# Changing a minibinder against a nuclear transport factor 2 family protein

The target is a nuclear transport factor 2 family protein from Cytophagales.

Target sequence: MRYIFLISTLFFLNSTLYAQEAEKEILNKLLHDFLSDVNNPQMHNRFWSEDLVYTSSAGKRFGKSTVMDGFKNVDQASSKEQQTSYSAEEVQIRIMENVAVVAFKLIAKSDGEEIGNYFNSGVFQKKEGIWKVINWQATIAEE

Starting binder, the first baseline: MRRRRRSKRERNMRRFRKVMRRQLREVGRRNPKYPEYGNLSDEEIKALADKYYDPFYLLWFYYKLLYDP

Backbone model:
Amino acid sequence: MRYIFLISTLFFLNSTLYAQEAEKEILNKLLHDFLSDVNNPQMHNRFWSEDLVYTSSAGKRFGKSTVMDGFKNVDQASSKEQQTSYSAEEVQIRIMENVAVVAFKLIAKSDGEEIGNYFNSGVFQKKEGIWKVINWQATIAEE
Amino acid sequence: MRRRRRSKRERNMRRFRKVMRRQLREVGRRNPKYPEYGNLSDEEIKALADKYYDPFYLLWFYYKLLYDP
């Protein structure tokens, strides 16, 4: 009897740890997919929550409607003219229930040259099985 | 006085301004509502870059102007 409870408890704890590692992989993939597809309005619509608070490195604050308004007339042919690429480094993910805090270094390049280097923080919330960003902040990296 | 090396931040800001000028020149060429963007001064570009320097804000700003009907 005692060993059955201990074995079941260890199995349950192991399954919980596996589930959390799986969620970190989902969030890591979501971040990299977003950064690889920033010219796609559908990706922005999927990524940002309706509750989004975006704080830019230039000191501007706005929500999802401002982001989506910027893309309302964009088509696929025009997105190929933009050659800025984005990548994430030093990704750190902490999950607390249905909330995840994601910190990373964002690198922006154009024509193979770095044009931006930022320390970003994103807070993601999971609702109905879907992670979306509710808070996003970029700070210019000094060096 | 000897020129010191630029920091990474200073180099990135210079490169960002070059990208912004290229994009706004394209706006001035392609959108008849904004022909003046083809001839912005260095000071005007710097002011816009300082105002809109953000990883993604330039994307939305550029596309918004380029395709404004």

Every structure and binding outcome here comes from computation, not from experiment.

1. The binder's Phe56 nestles among target Phe34, Leu35, Val38, Tyr54, Tyr86, Leu106 and Trp136, while its Tyr67 hydrogen-bonds to target Asn73 and Ser78. With Phe56Asn and Tyr67Phe, is predicted binding stronger or weaker? Much weaker. Asn56 reaches only target Tyr54, and Phe67 keeps its neighbours but loses the hydrogen bonds. The likelier cause is trading a large ring for a small polar group in a greasy pocket.

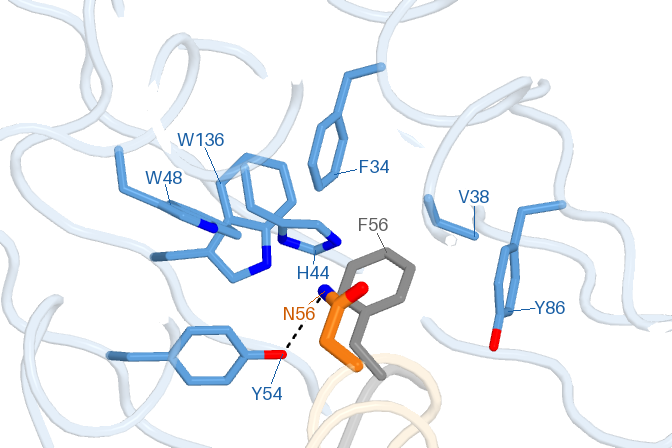
Phe56Asn near target Phe34, Tyr54 and Trp136, with the old side chain gray, the new one orange and target residues blue. In every panel, a dashed line is a polar contact in that particular model; only those that persist from model to model count as bonds in the text.

2. Near Phe56, the binder's Leu59 rests against target Val38 and Gln82. What do Phe56Ser and Leu59Asn do to modelled binding? It suffers. Ser56 touches only target Tyr54, and Asn59 exchanges its packing for a hydrogen bond to target Thr84. One polar contact probably cannot repay the loss of two hydrophobic side chains.

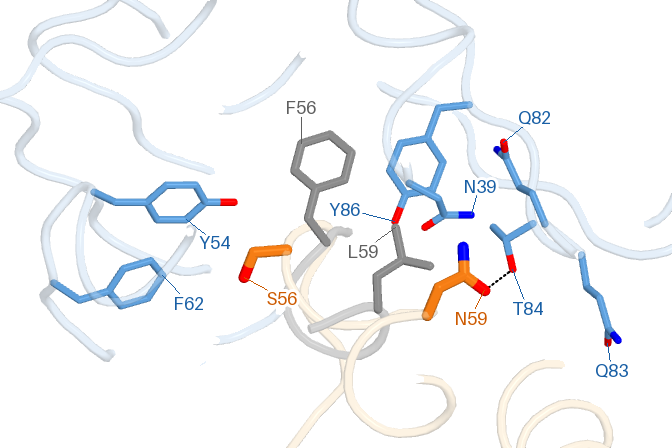
Phe56Ser and Leu59Asn with target Tyr54, Gln82, Thr84 and Tyr86.

3. In the binder's first helix, Asn12 lies along target residues 114 to 116 and hydrogen-bonds to Glu114, and Arg30 forms a salt bridge with target Glu81. Weaker or stronger in prediction: the binder with Asn12Leu and Arg30Gln? Neither. Leu12 covers the same stretch plus target Asn117, while Gln30 makes no lasting contact. Both polar links seem dispensable, unless the added packing offsets their loss.

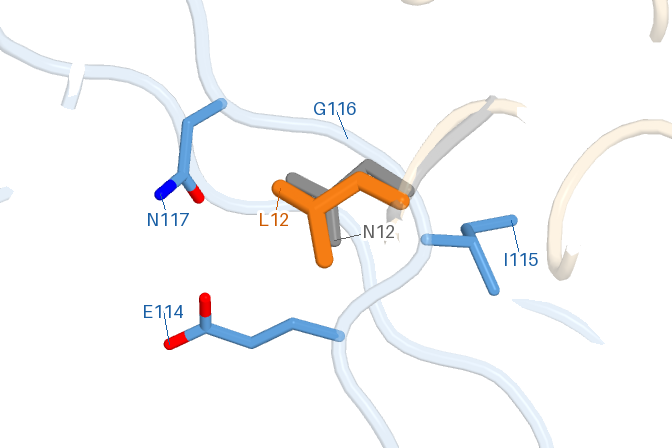
Asn12Leu beside target Glu114, Ile115, Gly116 and Asn117.

4. The binder's Ser7 grazes target Glu143, and its Tyr67, late in the third helix, bonds to target Asn73 and Ser78. Is the Ser7Ala and Tyr67Asn variant predicted to bind more or less tightly than the baseline? About equally. Ala7 sits free and Asn67 only leans on target Asn73. The hydrogen bonds of Tyr67 appear to matter little, which points further to Phe56 as the cause of the first variant's drop.

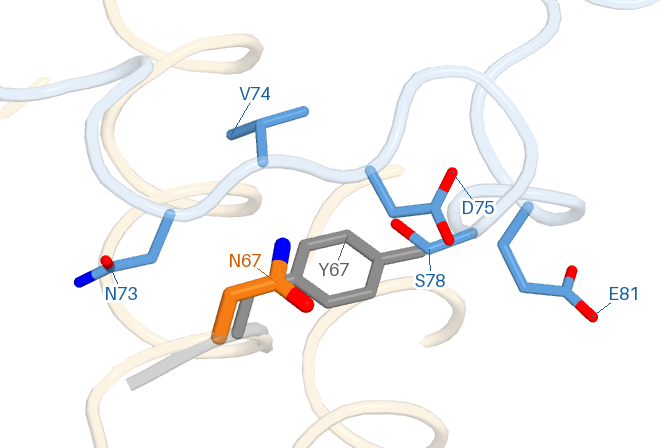
Tyr67Asn near target Asn73, Val74 and Ser78.

5. The binder's Asn12 follows the target strand around Glu114, and Tyr52, ending its second helix, just brushes target Ala58. Do Asn12Pro and Tyr52Gly damage predicted binding? They do. Pro12 keeps contact only with target Ile115, and Gly52 remains marginal. Proline cannot donate a helical backbone hydrogen bond and glycine adds flexibility, so either could unsettle its helix.

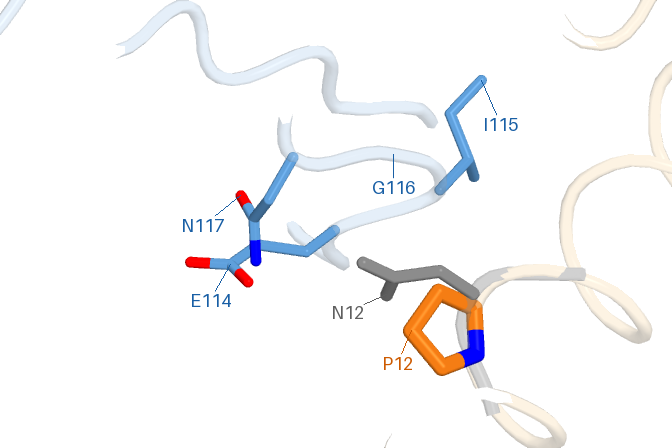
Asn12Pro against target residues Glu114 to Asn117.

6. Asn12Gln lengthens the binder side chain that bonds to target Glu114, and Gly38Ala alters a loop position with no regular target contact. How does this variant compare with the baseline in predicted affinity? It matches closely. Gln12 preserves the hydrogen bond and the packing, and Ala38 stays off the target. Position 12 seems to accept polar or greasy side chains that suit a helix.

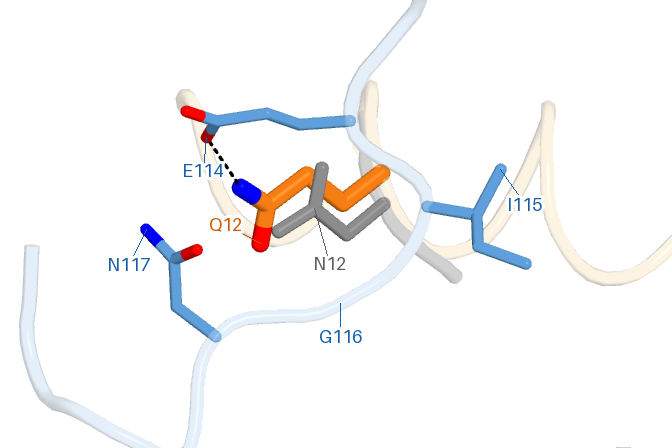
Asn12Gln alongside target Glu114, Ile115 and Gly116.

7. The binder's Asp54, in the loop before the third helix, hydrogen-bonds to target Tyr54 and the backbone of Ser57 and lies against Ser56. Its Arg30 pairs with target Glu81. Would Arg30Ala and Asp54Lys give a stronger or weaker predicted binder? A far weaker one, with no reliable bound arrangement from which to read contacts. Since losing Arg30 was tolerated earlier, suspicion falls on the long, positive lysine replacing a short acid.

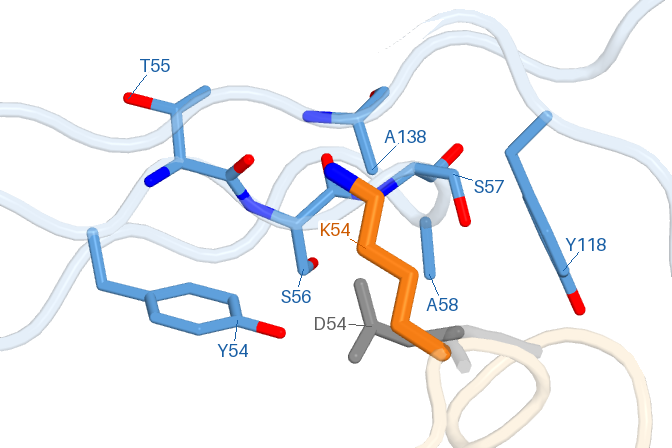
Asp54Lys, laid onto the earlier design's pose, near target Tyr54, Ser56 and Ser57.

8. The binder's Arg6 has no stable target partner. Its Tyr53 packs against target Tyr118 and Ile140 and hydrogen-bonds to Ser57, Ala58 and Ile115. What is the computed effect of Arg6Glu and Tyr53Ser? Favourable, and both changes enter the baseline. Glu6 stays free, Ser53 bonds to target Ser57 through both backbone and side chain, and the binder's Asp54 gains a backbone bond to that same serine. A smaller residue may let the loop settle better, though neither change is tested alone.

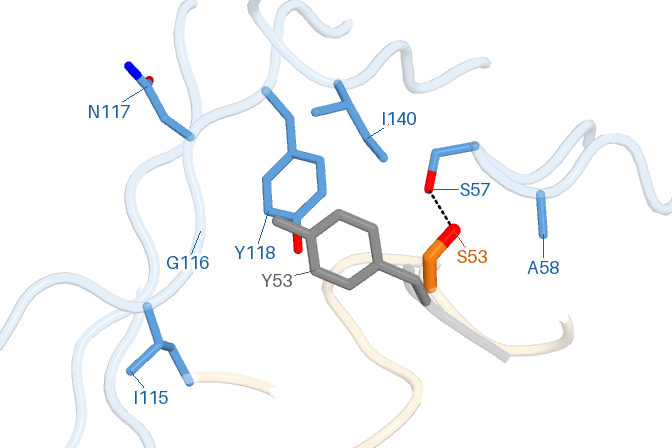
Tyr53Ser among target Ser57, Ala58, Tyr118 and Ile140.

9. The binder's Glu6 makes no lasting contact, and its Gln23, in the first helix, skims target Gln82. Is modelled binding weaker or stronger with Glu6Arg and Gln23Leu? Neither, so the baseline stays. Leu23 packs against target Glu81 and Gln82, and the binder's Arg29 takes over the Glu81 salt bridge from Arg30. Restoring Arg6 at no apparent cost hints that Ser53 drove the previous gain.

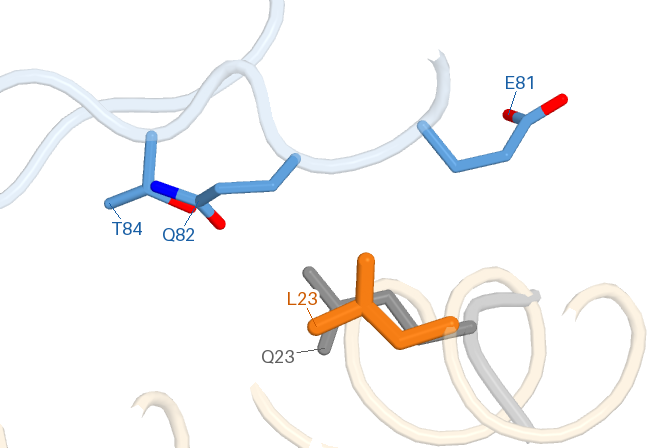
Gln23Leu next to target Glu81, Gln82 and Thr84.

10. The binder's Arg9 lies on target Ile140, and its Asp54 bonds to target Tyr54 and Ser57. Which better describes the Arg9Tyr and Asp54Phe variant in prediction, stronger or weaker? Weaker, by a wide margin. Tyr9 still meets Ile140, but Phe54 only grazes target Ser56, Ser57 and Tyr118. A bulky ring with no polar atoms probably cannot serve this hydroxyl-rich site.

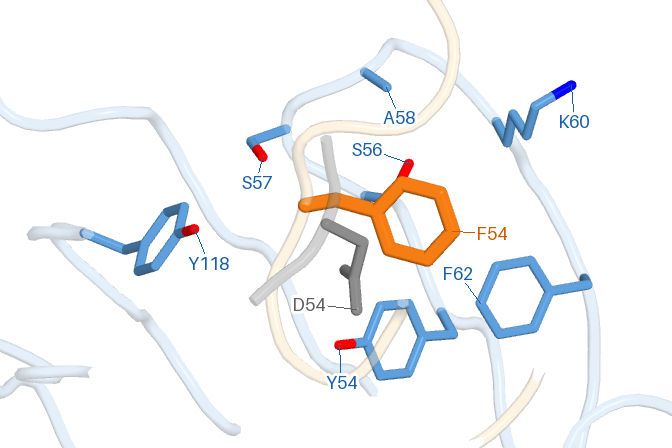
Asp54Phe near target Tyr54, Ser56, Ser57 and Tyr118.

11. The binder's Arg22 bonds to target Ser110 and forms a salt bridge with Asp111, while its Phe56 now contacts target Phe34, Leu35 and Tyr86. Do Arg22Asn and Phe56Tyr hurt computed binding? They do. Asn22 loses both partners, and Tyr56 keeps Phe34 but swaps the other two for target Tyr54 and Trp136. The pocket may dislike an added hydroxyl, although the missing salt bridge could equally be responsible.

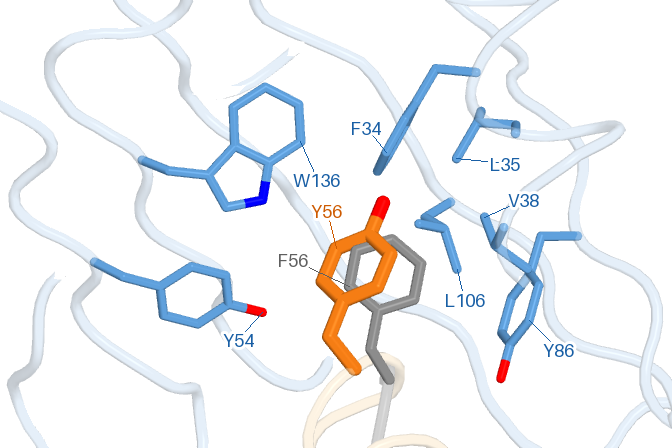
Phe56Tyr among target Phe34, Leu35, Tyr54, Tyr86 and Trp136.

12. Asp54Glu lengthens the binder's acid at target Tyr54 and Ser57, and Phe56Arg replaces its ring at target Phe34, Leu35 and Tyr86. How does predicted affinity compare with the baseline? It falls far short, and no dependable complex emerges. Burying a charge in a hydrophobic pocket is probably costly, so this pair says little about glutamate by itself.

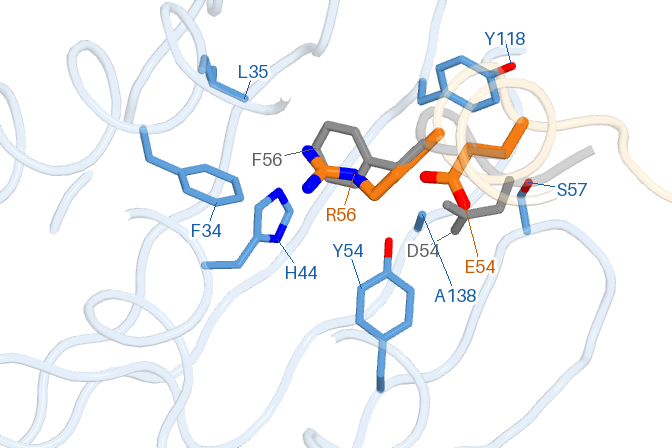
Phe56Arg and Asp54Glu with target Phe34, Leu35, Tyr54 and Ser57.

13. Arg30Gln removes the binder's charge facing target Glu81, and Asp54Asn neutralises the residue bonded to target Tyr54 and Ser57. Would you expect stronger or weaker predicted binding? It is much weaker. Gln30 has no regular partner, while Asn54 keeps Tyr54 and Ser56 but loses the bond to Ser57. Arg30Gln was tolerated in an earlier pair, so position 54 seems to need the carboxylate itself, and a similar shape is not enough.

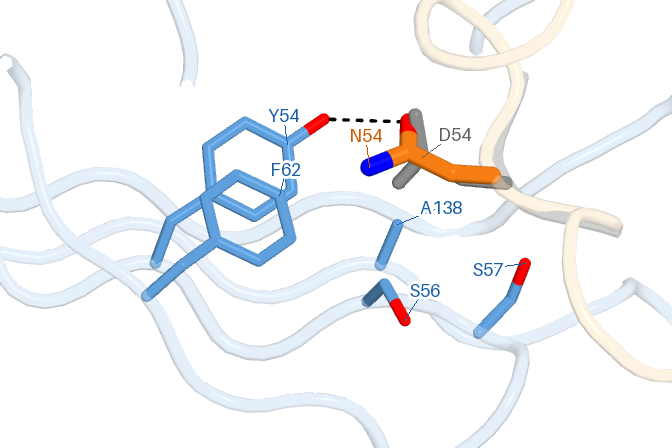
Asp54Asn beside target Tyr54, Ser56 and Ser57.

14. The binder's Lys64, in the third helix, forms a salt bridge with target Asp69 and a backbone bond with Gly70, and its Asp54 holds target Tyr54 and Ser57. What do Asp54Tyr and Lys64His do to modelled binding? It suffers badly. Tyr54 of the binder merely rests on target Ser56, and His64 hardly reaches its former partners. The drop fits the other aspartate replacements, though the lost salt bridge may contribute.

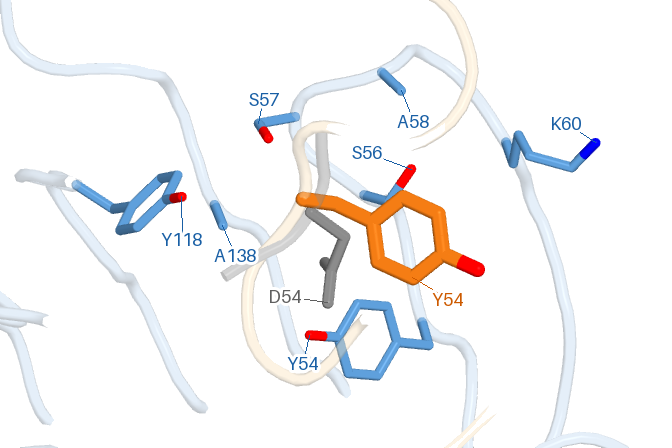
Asp54Tyr near target Ser56, Ser57, Ala58 and Lys60.

15. In the third helix, the binder's Leu58 lightly touches target Gln82, Thr84, Tyr86 and Ile115, and its Trp60 packs against target Tyr54, Phe62, Val67 and Phe71. Weaker or stronger in prediction: the binder with Leu58Phe and Trp60Tyr? Stronger, and both changes join the baseline. Tyr60 keeps the last three partners and adds a hydrogen bond to target His44, while Phe58 makes no steady target contact. The binder's Phe56 also regains target Val38. The new bond may help, or Phe58 may brace the binder's own fold.

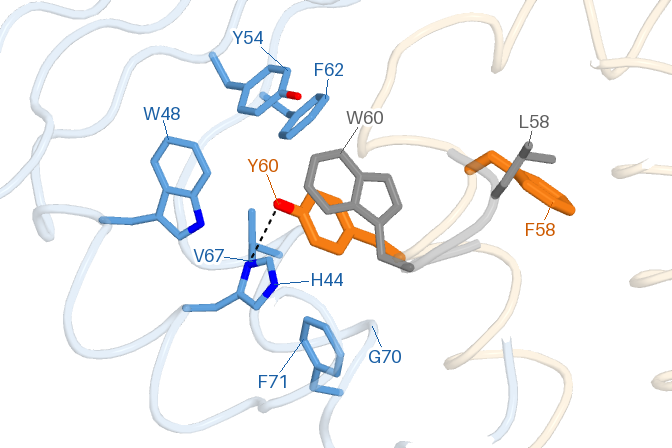
Trp60Tyr and Leu58Phe with target His44, Phe62, Val67 and Phe71.

16. The binder's Tyr60 bonds to target His44, and its Tyr67 now touches target Asn73 and Val74 and bonds to Glu81. Is the Tyr60Trp and Tyr67Asn variant predicted to be stronger or weaker than the baseline? Neither, and it is not carried forward. Trp60 gives up the hydrogen bond but adds packing with target Trp48 and Tyr54, while Asn67 retains only Asn73. Either ring seems to suit position 60, so the His44 bond alone is unlikely to explain the previous gain.

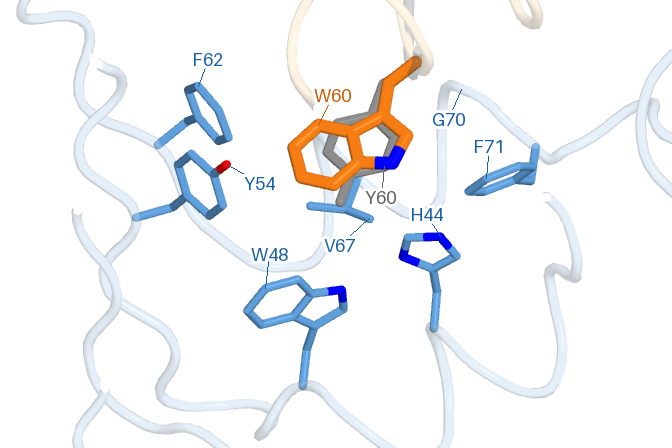
Tyr60Trp among target His44, Trp48, Tyr54, Phe62 and Phe71.

The best design overall is variant 15, carrying Arg6Glu, Tyr53Ser, Leu58Phe and Trp60Tyr. It is predicted to bind far better than the start, and its interface is modelled with confidence.

Final binder: MRRRRESKRERNMRRFRKVMRRQLREVGRRNPKYPEYGNLSDEEIKALADKYSDPFYFLYFYYKLLYDP

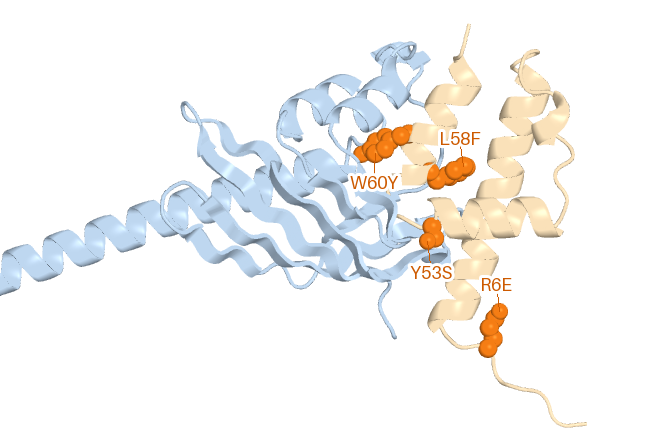
The final complex, with the target pale blue, the binder pale orange and side chains that differ from the start as orange spheres.

The predictions favor a binder anchored by its loop at residues 53 to 56 and the helix that follows. Position 54 wants aspartate, bonded to target Tyr54 and Ser57, and position 56 wants phenylalanine in the pocket lined by target Phe34, Leu35, Val38, Tyr86 and Leu106. Every variant replacing either fares worse, though each also carries a second change. Small, polar serine appears to suit position 53, and tyrosine or tryptophan suits position 60, against target His44, Phe62, Val67 and Phe71. Phe58 belongs to a favoured pair, but its role is unclear.

Binder positions 6, 12, 30 and 67 look more forgiving in the models. Arg22, Leu59 and Lys64 are prudent to keep, although their losses are never separated from changes at the anchors. The predictions argue against proline or glycine in the helices, polar or charged groups at 56, and bulk or loss of the negative charge at 54.